The target was the DDE-1 domain of human Jerky protein homolog.

Target sequence: KDRLTVLMCANATGSHRLKPLAIGKCSGPRAFKGIQHLPVAYKAQGNAWVDKEIFSDWFHHIFVPSVREHFRTIGLPEDSKAVLLLDSSRAHPQEAELVSSNVFTIFLPASVASLVQPMEQGIRRDFMRNFINPPVPLQGPHARYNMNDAIFSVACAWNAVPSHVFRRAW

Starting minibinder: ELRYRSKDGELEIIGDPDEGTIQFIQKDGKEFEIDNKLNFHLYLSNKRAIRKLIRMLEDKNPEGDEKISEIIEILKNL

Backbone model:
Amino acid sequence: KDRLTVLMCANATGSHRLKPLAIGKCSGPRAFKGIQHLPVAYKAQGNAWVDKEIFSDWFHHIFVPSVREHFRTIGLPEDSKAVLLLDSSRAHPQEAELVSSNVFTIFLPASVASLVQPMEQGIRRDFMRNFINPPVPLQGPHARYNMNDAIFSVACAWNAVPSHVFRRAW
Amino acid sequence: ELRYRSKDGELEIIGDPDEGTIQFIQKDGKEFEIDNKLNFHLYLSNKRAIRKLIRMLEDKNPEGDEKISEIIEILKNL
């Protein structure tokens, strides 16, 4: 009955993988009690969805700063351009809300959004494989799975996707 | 889909890349789901990836759809 929605984002080469954002229904989940640092960002939403407000907040306060820090780390100019690819057939904040100087979005029409989907699915398949073999639960693979187990599994599985999987997808 | 079932029957994990879900089904009836179908995003900042996207869009736009052509021009000027 428990559910998490997970937002994951990376550049095409996999050289920059953002910290995942997990969305659950509960603002103070009991499973997080006693944990000093979560390996993902966490937000609460009544249906465990990434709504327009959460997406806009993620874009401006997590995505943009992370991209600019990545540019700085690899020696690129601060004003280097980055474009987030979104599917125009889905509900998103307006395009005018998803721009911050040199970092912006392109909304792909439905007719061509399917071109990027196989690349995403290839990466997602490897990410999911890391859940299946091996799962990373605190209580072992046969123990009860709770939200704490899910959060650490997401972070571990995401970081475990090899860079060549990203290159092969593109 | 990807499926794992433990030998003792206590845990089943089902991954569906098309639906973007991973389900955990336990023998005691507890179920847990992770979903990221609508929330897996890629960004571009390197020229090789941008050129590949441009090429893919050009191949899909032989009739010259104005919206797709506009996107191609934006990508070419990055």
């Amino acid at each position: 009955k428990d559910r998490l929605t997970v937002l994951m984002c990376a550049n095409a080469t996999g050289s920059h993988r953002l910290k995942p954002l997990a969305i659950g229904k509960c603002s103070g989940p009991r499973a997080f009690k006693g944990i000093q640092h979560l390996p993902v960002a966490y937000k609460a939403q009544g249906n465990a969805w990434v709504d327009k407000e959460i997406f806009s907040d993620w874009f401006h306060h997590i995505f943009v700063p992370s991209v600019r820090e990545h540019f700085r780390t690899i020696g690129l100019p601060e004003d280097s351009k980055a474009v987030l690819l979104l599917d125009s057939s889905r509900a998103h904040p307006q395009e005018a809300e998803l721009v911050s100087s040199n970092v912006f979005t392109i909304f792909l029409p439905a007719s061509v959004a399917s071109l990027v989907q196989p690349m995403e699915q290839g990466i997602r398949r490897d990410f999911m494989r890391n859940f299946i073999n091996p799962p990373v639960p605190l209580q072992g693979p046969h123990a009860r799975y709770n939200m704490n187990d899910a959060i650490f599994s997401v972070a571990c599985a995401w970081n475990a996707v090899p860079s060549h999987v990203f290159r092969r997808a593109w | 889909e990807l499926r794992y079932r433990s030998k003792d029957g206590e845990l089943e994990i089902i991954g569906d890349p098309d639906e973007g879900t991973i389900q955990f089904i336990q023998k005691d009836g507890k179920e847990f789901e992770i979903d990221n179908k609508l929330n897996f995003h890629l960004y571009l900042s390197n020229k090789r990836a941008i050129r590949k996207l441009i090429r893919m869009l050009e191949d899909k736009n032989p009739e010259g759809d104005e919206k797709i052509s506009e996107i191609i021009e934006i990508l070419k000027n990055l």

All structures and binding outcomes here were predicted by computer, and none was measured.

The first candidate changed the binder's S to Y at position 6 and D to Y at position 28, both in loops. The serine had no lasting contact, while the aspartate formed a salt bridge with target R144. Predicted binding was weaker. Y6 reached target M128 and I132, and Y28 met target Y145 and N146, but the binder shifted, and its L2 lost its contacts. Those losses and the broken bridge may have outweighed the gains.

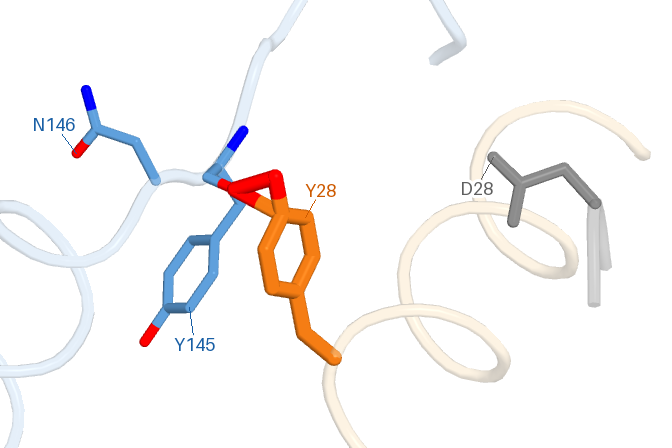
D to Y at position 28 beside target Y145 and N146, with the old side chain gray, the new one orange and target residues blue. Throughout, dashed lines are the polar contacts of just the one model drawn; a bond that most other predictions lack is treated as absent in the text.

Next came K to E at position 37, a loop residue whose backbone hydrogen-bonded to target R124. It was predicted to be harmless, and the start remained the working design. The glutamate paired with target R3, a gain perhaps cancelled by contacts lost nearby.

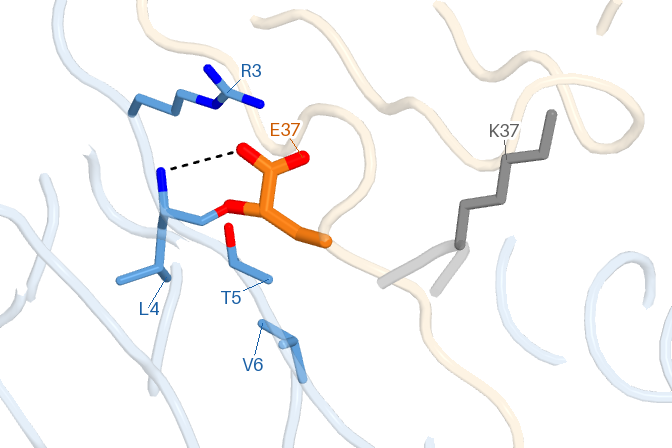
K to E at position 37, with target R3 through V6.

Another candidate combined Q to L at position 26, which hydrogen-bonded to target Y145's backbone, with I to V at position 74, against target F104. It came out level in the prediction. Leucine only grazed the target and valine kept its partner, suggesting the glutamine's bond was dispensable.

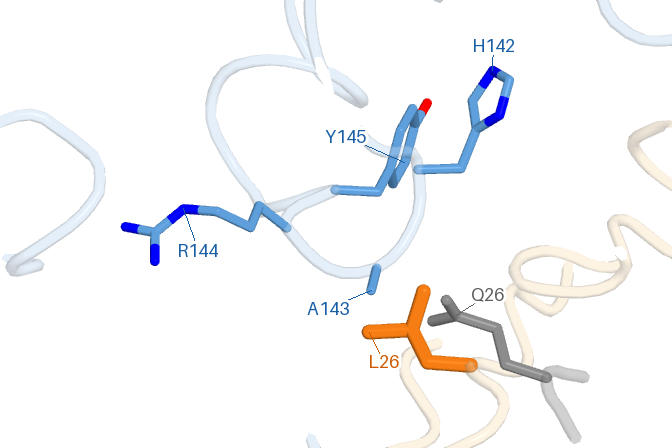
Q to L at position 26, near target H142 through Y145.

Three aromatics arrived together: D to F at position 35, I to F at position 74 and L to W at position 78. The aspartate had paired with target R3, and the others touched target F104. Predicted binding was similar. F74 added target I106 and W78 covered target K81 through V83, possibly offsetting the lost salt bridge.

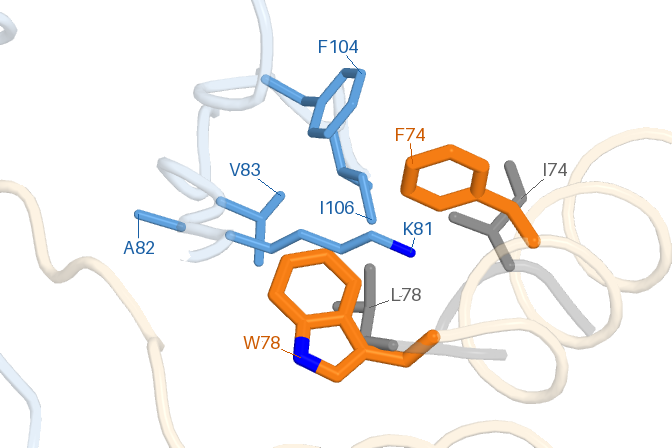
L to W at position 78 and I to F at position 74, near target V83 and F104.

Then came I to L at position 22, beside target M128 and F131; N to F at position 36, bonded to target R124; and Y to K at position 43, nestled among target H16, F63 and V67. The candidate held even in silico, in a shifted pose. K43 abandoned most of the tyrosine's partners, but F36 found target F127, F131 and V154, which may have compensated.

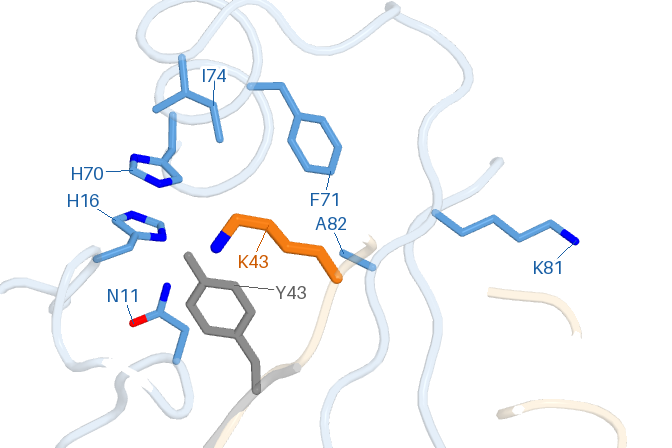
Y to K at position 43, near target H16, H70 and F71.

F to H at position 40 altered a strand residue lying against target M8, E120, I123 and W158. This slightly underperformed in silico. Histidine kept all those partners except E120, and its polar ring probably suited the greasy site less well.

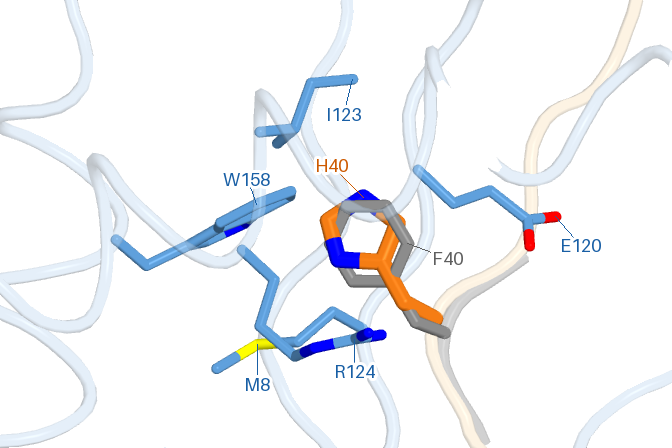
F to H at position 40, among target M8, I123 and W158.

The next candidate carried G to Y at position 20, which skimmed target R124 and M128; K to D at position 37, backbone-bonded to target R124; and K to V at position 52, bonded to target W170. The combination was predicted to be harmless. Y20 gained contacts and D37 formed a salt bridge with target R124, perhaps balancing valine's looser hold on the tryptophan.

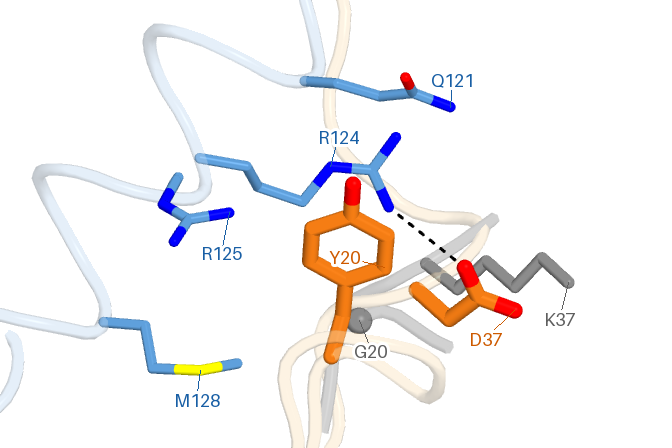
G to Y at position 20 and K to D at position 37, near target R124 and M128.

N to P at position 39 replaced a loop residue that touched target L7 and V50 and shared a backbone bond with target M8. Predicted binding was probably weaker. Proline kept those contacts, so they offered no explanation, although binder D35 lost its bridge to target R3.

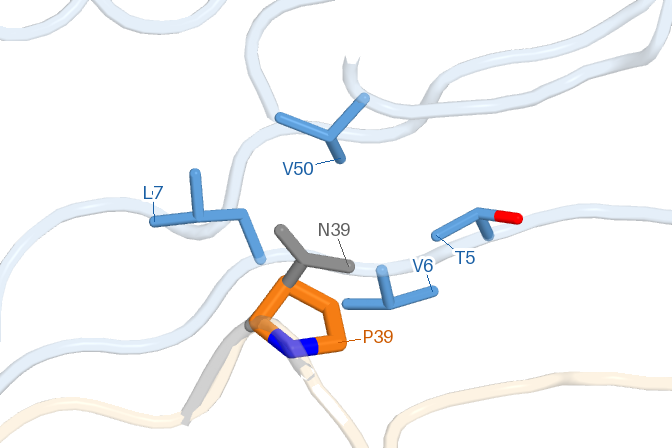
N to P at position 39, beside target L7 and V50.

I to T at position 68 changed a helix residue resting against target V112. Predicted binding was about the same, and the start was still the working design. The smaller, more polar threonine made only glancing contact with target P109, suggesting that the isoleucine's hydrophobic contact contributed little.

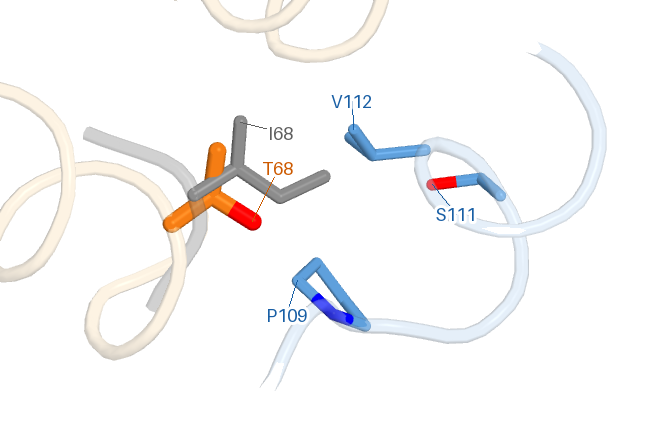
I to T at position 68, near target P109, S111 and V112.

K to S at position 37, backbone-bonded to target R124, was paired with L to F at position 42, a strand residue touching target E120 and W170. The pair came out ahead in the prediction and became the working design. Serine kept the bond, while phenylalanine added target V116, M119 and I123. That nonpolar patch plausibly suited a hydrophobic residue, but neither mutation could be credited alone.

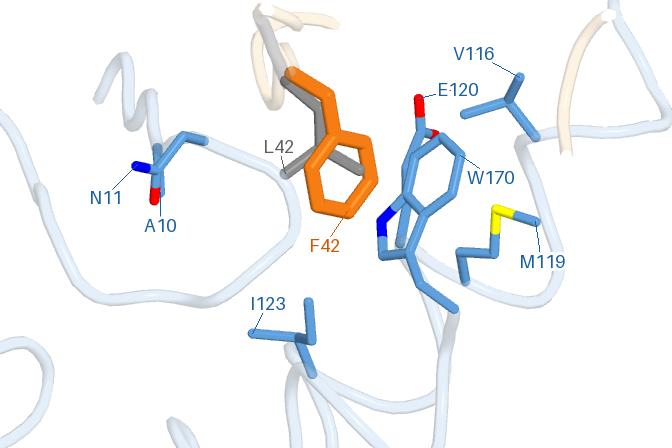
L to F at position 42, among target V116, M119, I123 and W170.

F to W at position 32 enlarged a strand residue touching target D2, L4, Y145, M147 and A150. Predicted binding hardly moved, and the mutation was not kept. Tryptophan met the same partners, apparently adding little.

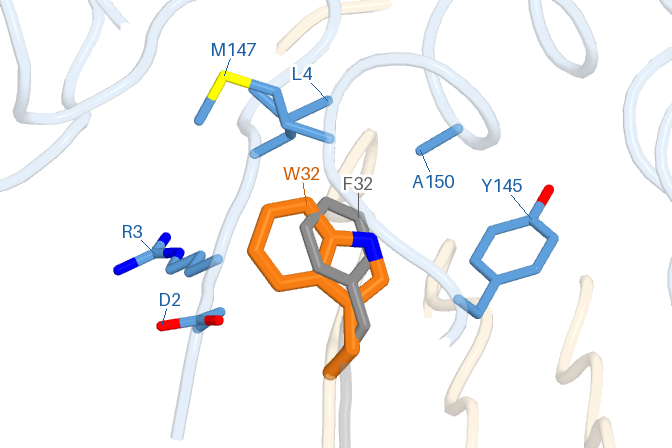
F to W at position 32, near target L4, M147 and A150.

Next were K to P at position 7, without a regular partner; Q to Y at position 26, against target R144 and Y145; and L to E at position 38, against target R90. Together they slightly outperformed the working design in silico and were carried forward. Tyrosine added target A143, and glutamate put a negative charge beside target R90. Either could have helped, as could proline stiffening its loop.

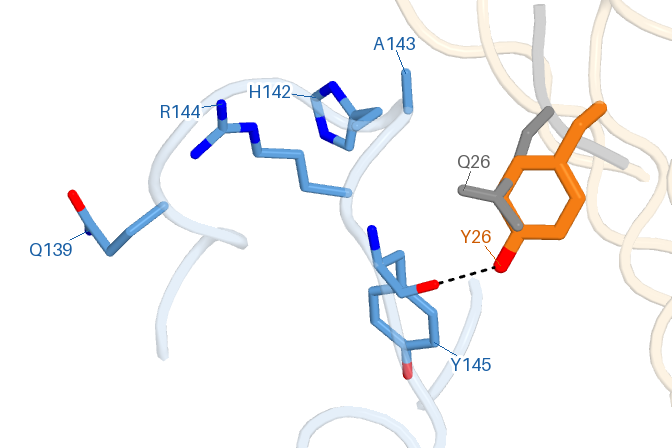
Q to Y at position 26, beside target A143 and Y145.

F to V at position 42 removed the ring touching target V116, M119, E120, I123 and W170. This was predicted to be harmless, though phenylalanine stayed. Valine touched target A12 and W170 and retained the backbone bond to target L85, so the ring seemed unnecessary here.

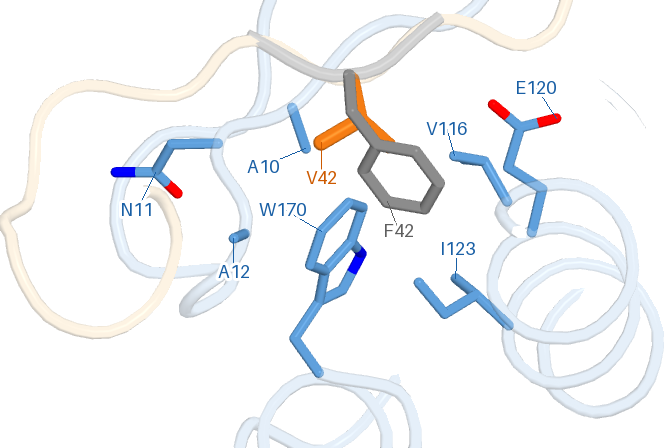
F to V at position 42, near target A12 and W170.

Another candidate combined I to L at position 22, against target M128 and F131; Y to G at position 26, against target A143 and Y145; and N to M at position 36, bonded to target V6 and R124. It came out behind in the prediction. Leucine and methionine found nonpolar partners, perhaps too little to repay the vanished tyrosine contacts and asparagine hydrogen bonds.

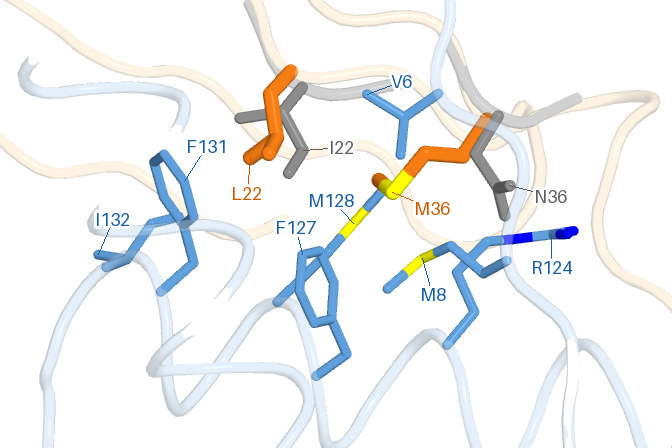
N to M at position 36 and I to L at position 22, near target R124, F127 and M128.

Then came N to F at position 36, bonded to target V6 and R124; N to I at position 39, backbone-bonded to target M8; and F to K at position 42, beside target M119 and I123. Predicted binding was far weaker. F36 and I39 met target F127 but lost those bonds, and K42 kept only its backbone bond. A charge facing a nonpolar patch was a likely cost, though not tested alone.

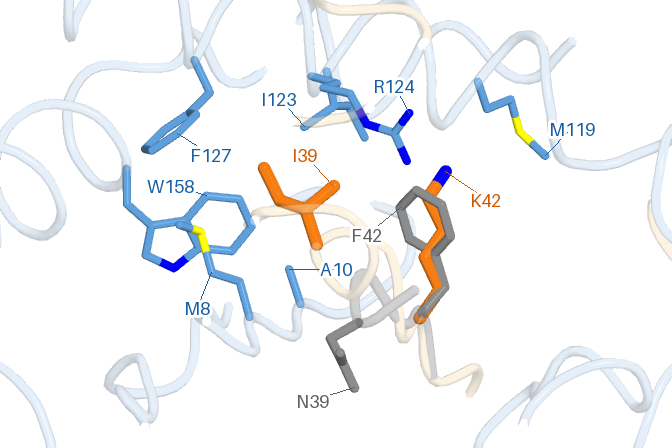
F to K at position 42 and N to I at position 39, near target M8, I123 and F127.

G to I at position 15 gave a side chain to a strand residue that just brushed target M128. The candidate tied in silico. Isoleucine contacted target M128 and I132, but binder L2 and P17 lost that methionine, suggesting an even trade.

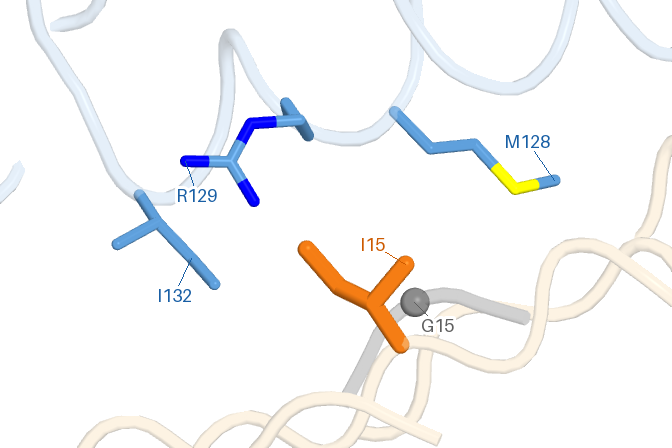
G to I at position 15, beside target M128 and I132.

N to P at position 39 returned on the updated working design, where asparagine still contacted target L7, M8 and V50. It was predicted to impair binding. Proline now touched only target R90. With its rigid ring and no backbone NH, it probably fitted this loop poorly in both attempts.

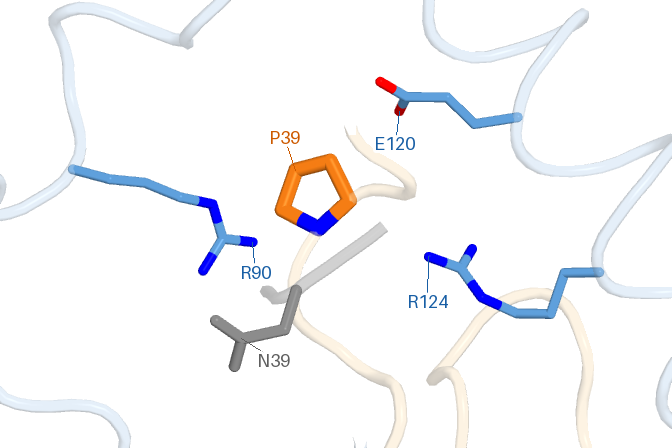
N to P at position 39, near target R90.

F to W at position 32 also returned, with phenylalanine now touching target D2, R3, L4 and A150. Predicted binding was slightly stronger, making this the working design. Tryptophan gave up target R3 and L4 but recovered target M147, a contact phenylalanine had still held in the earlier attempt. That could explain the differing outcomes.

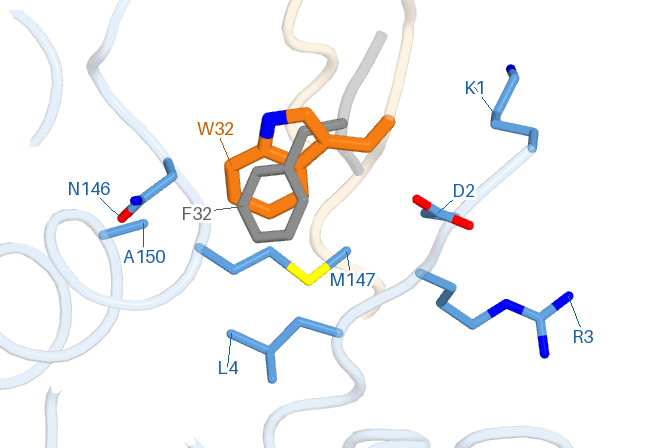
F to W at position 32, with target D2, M147 and A150.

W to F at position 32, against target D2, M147 and A150, accompanied L to P at position 44, a strand residue backbone-bonded to target V83 and touching target L85 and W170. The pair underperformed in silico. Phenylalanine lost target M147, and proline kept only target L85. Broken strand pairing likely added to the small cost of reverting position 32.

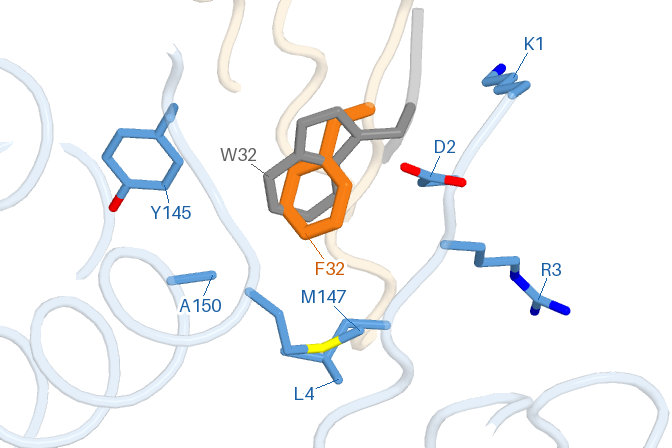
W to F at position 32, near target L4, M147 and A150.

The best design therefore carried P7, Y26, W32, S37, E38 and F42. Its interface was modelled confidently, and its predicted binding was far stronger than the start's.

Best design: ELRYRSPDGELEIIGDPDEGTIQFIYKDGKEWEIDNSENFHFYLSNKRAIRKLIRMLEDKNPEGDEKISEIIEILKNL

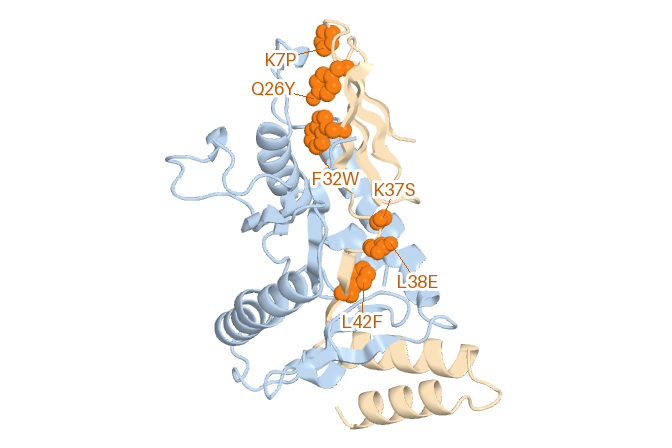
The whole complex, with the target pale blue, the binder pale orange and mutated side chains as orange spheres.

Overall, the predictions favored a binder that paired its backbone with the target's strands, using positions 33, 35, 39 and 41 along target D2 through A10, and positions 42 and 44 beside target L85 and V83. They favored hydrophobic side chains there: phenylalanine at binder position 40, phenylalanine or valine at 42, and an aromatic at 32, with tryptophan slightly ahead in one setting. Binder Y26, S37 and E38 fitted beside target Y145, R124 and R90, respectively, though each was supported only in combination. The predictions argued against proline at position 39 and, mildly, histidine at 40. On evidence from combined mutations, they also suggested avoiding lysine at 42 and proline at 44.